Mutating a nanobody against an MqsR family toxin

An aspartate on a short loop between two strands marks this site on the target, an MqsR family toxin of a type II toxin-antitoxin system from Pseudomonadota. Around it, more acidic side chains mingle with hydrophobic ones.

Target sequence: MPVKRTPHHDLKAIQAKFADVDTLEITSKAARDAQKIGYSLEDIVDVVQALEPGDFIKSETAHNPPNHRLWHDTYNIPCDGLWLYLKFAGETLIDVVLTSFKEV

Starting nanobody: EVQLVESGGGLVQPGGSLRLSCAASGFDFPLYWFHWVRQAPGKGLEWIGRISYRGSTYYAPSLKSLVTISRDNSKNTLYLQMNSLRAEDTATYYCVRRGIGPRYAGMDHWGQGTTVTVSS

Co-folded model of the target and the binder:
Amino acid sequence: MPVKRTPHHDLKAIQAKFADVDTLEITSKAARDAQKIGYSLEDIVDVVQALEPGDFIKSETAHNPPNHRLWHDTYNIPCDGLWLYLKFAGETLIDVVLTSFKEV
Amino acid sequence: EVQLVESGGGLVQPGGSLRLSCAASGFDFPLYWFHWVRQAPGKGLEWIGRISYRGSTYYAPSLKSLVTISRDNSKNTLYLQMNSLRAEDTATYYCVRRGIGPRYAGMDHWGQGTTVTVSS
């Protein structure tokens, strides 16, 4: 399964797409997980806007079911005394969604 | 004990520049984000901007051409650079540690403030 050490989805493009709460595309699970640790949608947007290339961990294709066109870009960022785990999933920027927002 | 101590305030002439400092202790500074906030006499709190753990900044739109927030993680210190100061910038300036929680609770530790007076 392909794994790479550079983002599949351009970080600046993700940040432009998810620039405010009205344009944020996020799964219900990621939003609930964020809420459980005290993060509102506005907080989520702020964290996404603060991501830097050095926060990137890995990019890999979907495992279950396997899909070599569906890429998961994973980031870790410290915030508020926590290490946060963020994952963006999609085939292209058109369909990319924030699918994970939780404590590592 | 978490402590934030601002310094560098004082009297400055209009058009001048000033750099404020915020010395932090009692916690793992590199893992935290911070705000700068100010309060003019008789007014409410005004948010200036925030800085992430690596130095990514976001500013209030009306101030972003006038201020720069920076940090030195090796010295556990935050900075606020202010340029082209005007009388309306007269205020007490606070550094604030970002915490988890709704609105006001997300500003969980405050410094004592340092006062800037802009006057001719």

All structures here are modelled, so every effect on binding is a prediction rather than a measurement. Numbering is sequential along each chain, not by an antibody scheme. Each candidate carries a binder mutation and is compared with the reference, the best design so far.

1. Problem: What does R103S do in CDR3 of the starting nanobody? Solution: Predicted binding is improved, and this candidate becomes the reference. Neither arginine nor serine keeps a steady contact with the target, so direct contacts do not explain the gain.

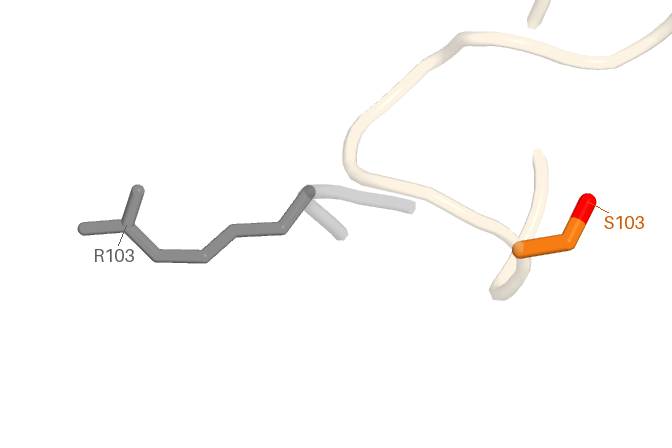
R103S, with the old side chain gray and the new one orange; target residues are blue in close-ups, but none is near enough to appear here. Here and below, any dashes link polar atoms that lie close in one sampled model; the text counts only contacts that most of the models share.

2. Problem: How does I100V, which trims a CDR3 side chain by one carbon, fare? Solution: The calculation disfavors it. Valine lies against target Y39, D80 and L82, as isoleucine does, but may fill the space less well. Elsewhere, binder R98 gains a salt bridge to target D46 but leaves C79, and binder L31 loses its backbone hydrogen bond to target G81. I100 stays.

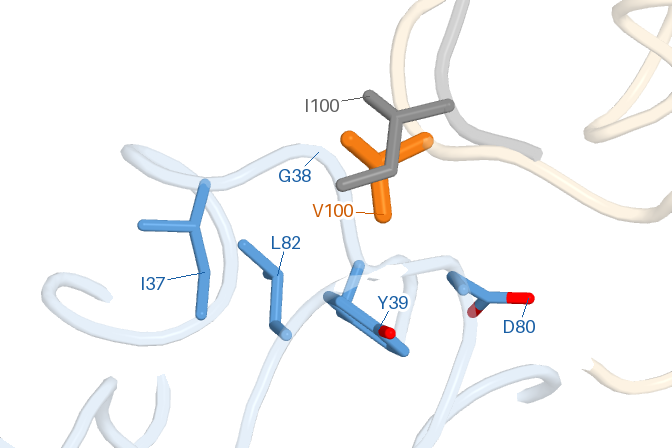
I100V beside target Y39, D80 and L82.

3. Problem: What follows from R98V in CDR3? Solution: Predicted binding is reduced. The arginine forms salt bridges with target D43 and D80 and rests against C79. Valine yields no reliable pose, plausibly because a short, neutral side chain cannot pair with those acids.

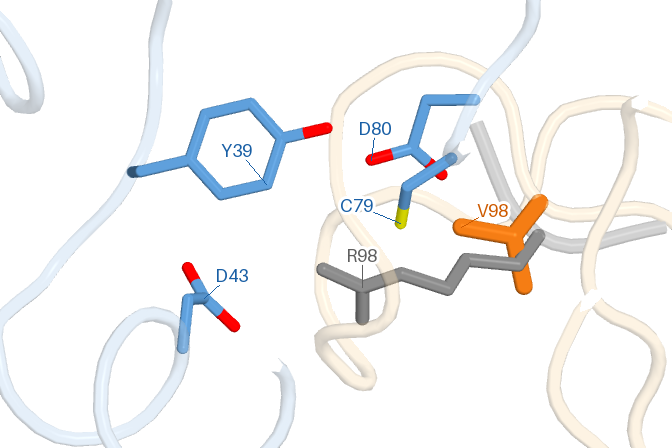
R98V overlaid on the reference pose, with target Y39, D43, C79 and D80.

4. Problem: What about a polar amide at that position, R98N? Solution: This is strongly disfavored by the calculation, and the binder cannot be placed with confidence. Asparagine can form hydrogen bonds, but it lacks the charge and reach that seem to suit arginine to target D43 and D80.

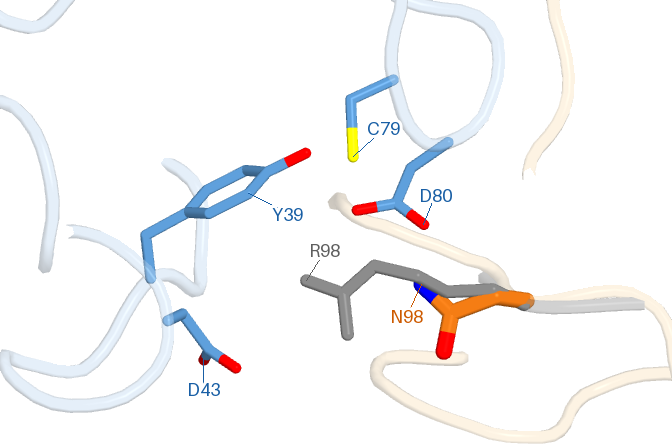
R98N overlaid on the reference pose, near target D43, C79 and D80.

5. Problem: How does the design respond to W33V in CDR1? Solution: Predicted binding is greatly reduced. The tryptophan spreads across target D46, V47, A50 and C79 and donates a hydrogen bond to the P78 backbone. Valine has neither the broad ring nor its NH, which probably explains why no dependable pose emerges.

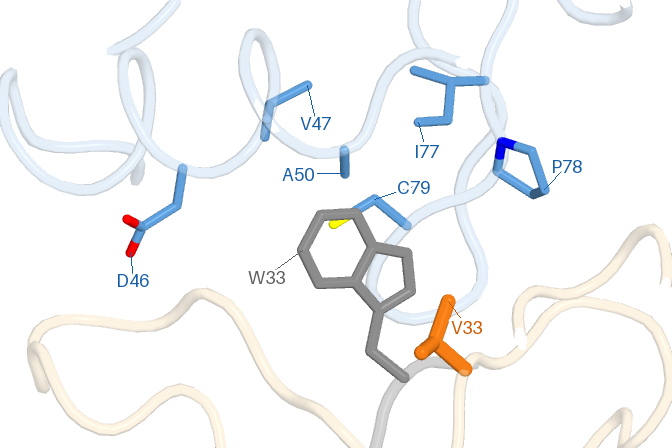
W33V among target D46, V47, A50, P78 and C79.

6. Problem: What happens when G99E adds an acidic side chain to CDR3? Solution: The modelled interface deteriorates. The glycine backbone hydrogen-bonds to target D80, whereas glutamate finds no lasting contact. Binder R98 also stops packing against target C79 and D80, and binder L31 loses its backbone bond to target G81. Charge repulsion or crowding could be responsible.

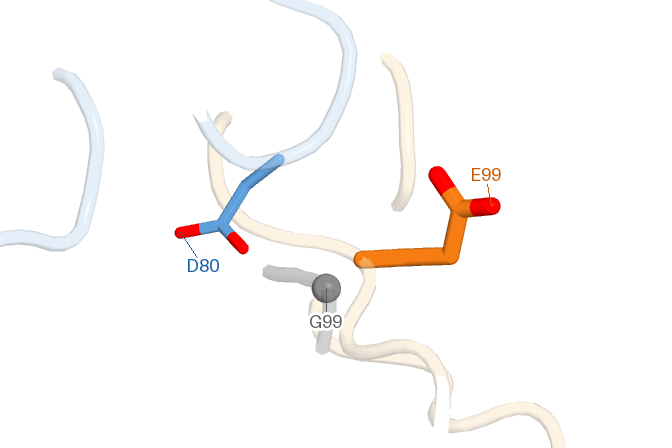
G99E next to target D80.

7. Problem: What is the effect of S56N in CDR2? Solution: The calculation favors it, and it joins R103S in the reference. Serine touches only target A50. Asparagine keeps that contact and also packs against and hydrogen-bonds to target E52, so its longer reach is the likely benefit.

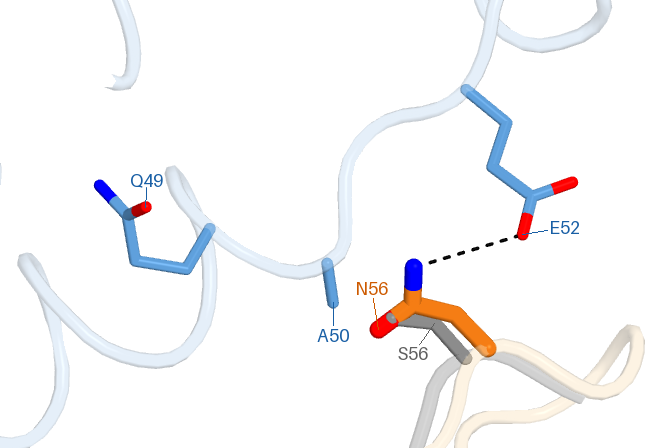
S56N with target Q49, A50 and E52.

8. Problem: What comes of removing a CDR2 side chain with R54G? Solution: Predicted binding is essentially unchanged, and the reference keeps R54. Arginine lies along target E52 and G54, hydrogen-bonds to the latter's backbone and forms a salt bridge with D55; glycine merely grazes E52. Binder L31, W33 and R98 each lose some contact too. New interactions, from binder R98 to target D46 and binder Y104 to target E42, may offset these losses.

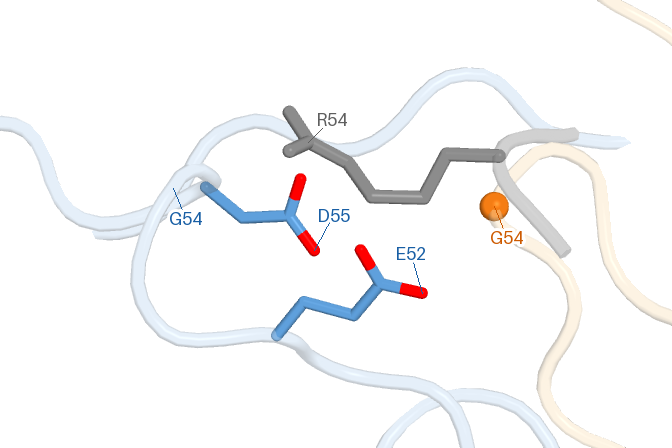
Binder mutation R54G opposite target E52, G54 and D55.

9. Problem: How does R98K, exchanging one positive side chain for another, compare? Solution: The modelled interface deteriorates sharply. Lysine holds no steady contact in place of the salt bridges to target D43 and D80. The binder shifts, with its I100 replacing its W33 on target D46 and V47, and its S52 bonding to target E52. Charge alone appears insufficient; arginine's flat guanidinium group, well shaped for carboxylates, probably matters.

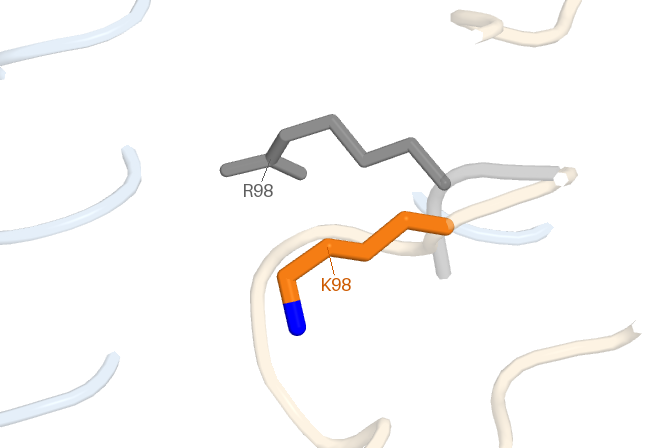
R98K, with the old binder overlaid on the new pose and no target residue in range.

10. Problem: Where does N56E take the design? Solution: Predicted binding is much reduced. Asparagine's contacts with target A50 and E52 give way to an uncertain pose. Glutamate would bring a negative charge close to E52, and repulsion could explain why neutral serine and asparagine both serve better.

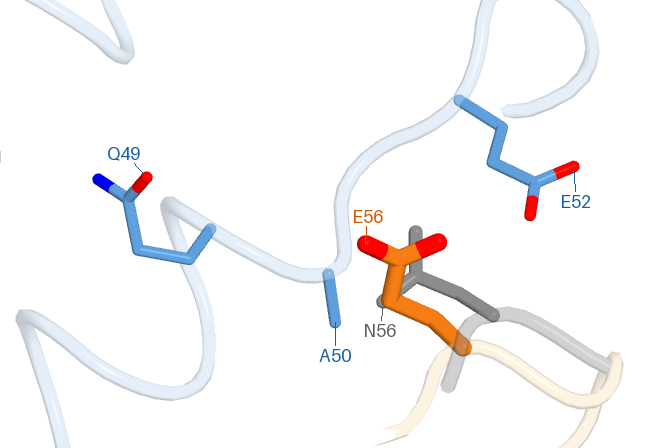
N56E near target Q49, A50 and E52.

11. Problem: What does R50P do at the start of CDR2? Solution: The calculation heavily disfavors it. Arginine forms a salt bridge with target D46, while the proline candidate has no trustworthy pose. Proline removes the charge and may also distort the backbone, and this candidate cannot separate those effects.

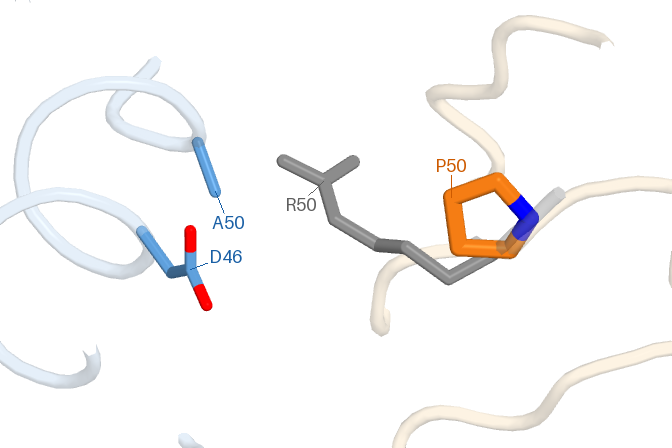
R50P with target D46 and A50.

12. Problem: How is a positive side chain in CDR3, G99K, received? Solution: Predicted binding falls steeply. Lysine only brushes target D80, without glycine's backbone hydrogen bond, and binder L31 loses its bond to target G81. Since both charges are disfavored here, the position probably needs glycine's small size or backbone freedom.

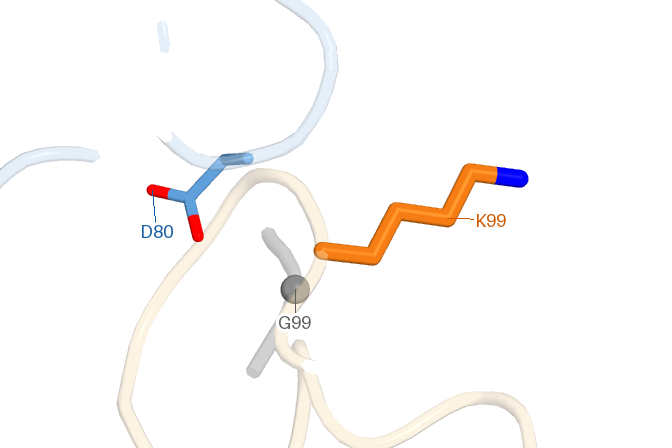
G99K beside target D80.

13. Problem: What results from the branched, hydrophobic R98I? Solution: The modelled interface deteriorates badly. Isoleucine makes no persistent contact where arginine pairs with target D43 and D80. The pose moves, taking binder Y32 off target D80 and G81. New hydrogen bonds from binder S52 and Y58 to target E52 apparently do not compensate.

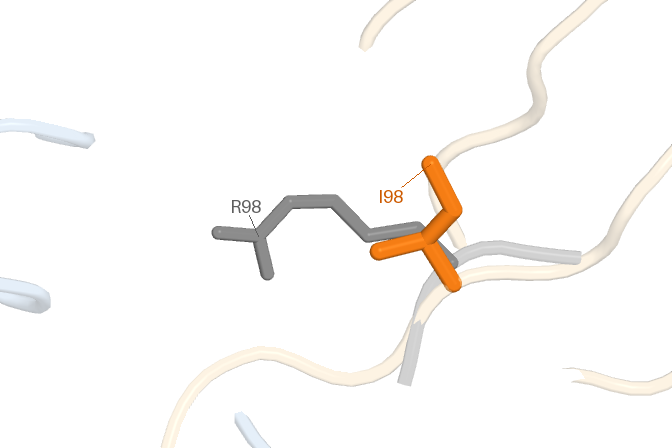
R98I, with the old binder superimposed on the new pose and no target residue close enough to draw.

14. Problem: And an aromatic ring there, R98Y? Solution: It is strongly disfavored by the calculation. Tyrosine keeps none of arginine's contacts, and the binder shifts with the same gains and losses as for isoleucine. Bulk and a hydroxyl seem to be no substitute for the salt bridges.

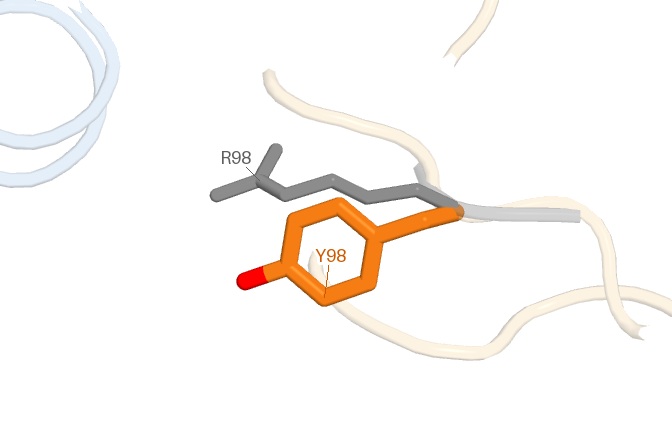
R98Y, with the old binder laid over the new pose and no target residue near enough to show.

15. Problem: What does L31M change in CDR1? Solution: Predicted binding is greatly improved, and the mutation enters the reference. Leucine sits against target P78, G81 and W83, with a backbone-to-backbone hydrogen bond to G81. Methionine retains these, reaches target L82 and adds a backbone bond to D80. Its flexible, unbranched chain may let CDR1 settle more closely against the target loop.

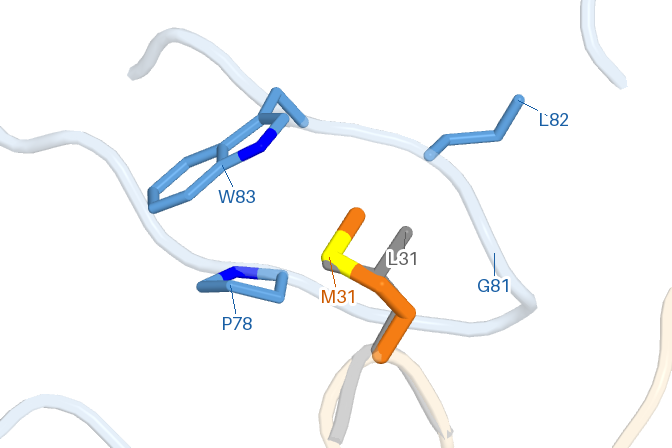
L31M among target P78, G81, L82 and W83.

16. Problem: With M31 in place, how does G99R fare? Solution: Predicted binding is sharply reduced, so G99 stays. The backbone hydrogen bond to target D80 gives way to a glancing touch, while binder W33 loses target I77 and binder R98 loses target C79. As with glutamate and lysine, the added side chain probably disturbs how CDR3 sits.

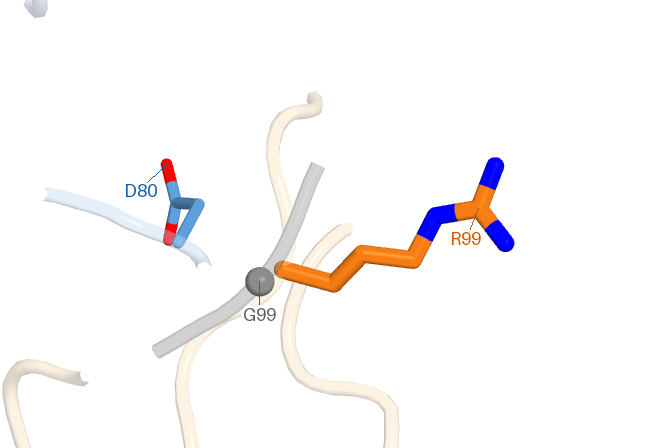
G99R alongside target D80.

The best design overall is R103S+S56N+L31M, with a confidently modelled interface and predicted binding much improved over the start.

Final sequence: EVQLVESGGGLVQPGGSLRLSCAASGFDFPMYWFHWVRQAPGKGLEWIGRISYRGNTYYAPSLKSLVTISRDNSKNTLYLQMNSLRAEDTATYYCVRRGIGPSYAGMDHWGQGTTVTVSS

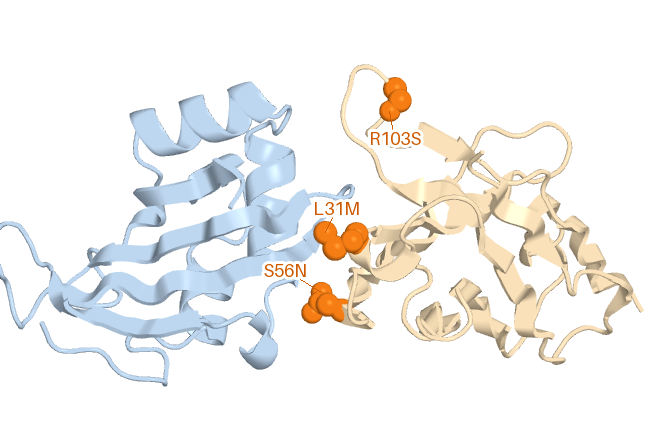
The final complex, with the target pale blue, the binder pale orange and the side chains of binder M31, N56 and S103 as orange spheres.

What does this target want from a binder? The predictions favor arginines facing its acids: binder R98 at target D43 and D80, and binder R50 at target D46. They favor tryptophan at binder position 33, spanning target V47, A50 and C79, and glycine at 99, whose backbone bonds to target D80. Binder Y32 and Y53 also line the interface, though no candidate tests them.

Around that core, the calculation prefers methionine to leucine at binder position 31, against target P78, L82 and W83, and isoleucine to valine at 100. It also prefers a neutral amide at 56, next to target E52, and serine to arginine at 103, for reasons the contacts leave open. Binder R54 appears dispensable despite its salt bridge. The predictions argue against replacing binder R98, even with lysine, and against valine at 33, proline at 50, glutamate at 56 or a long side chain of either charge at 99.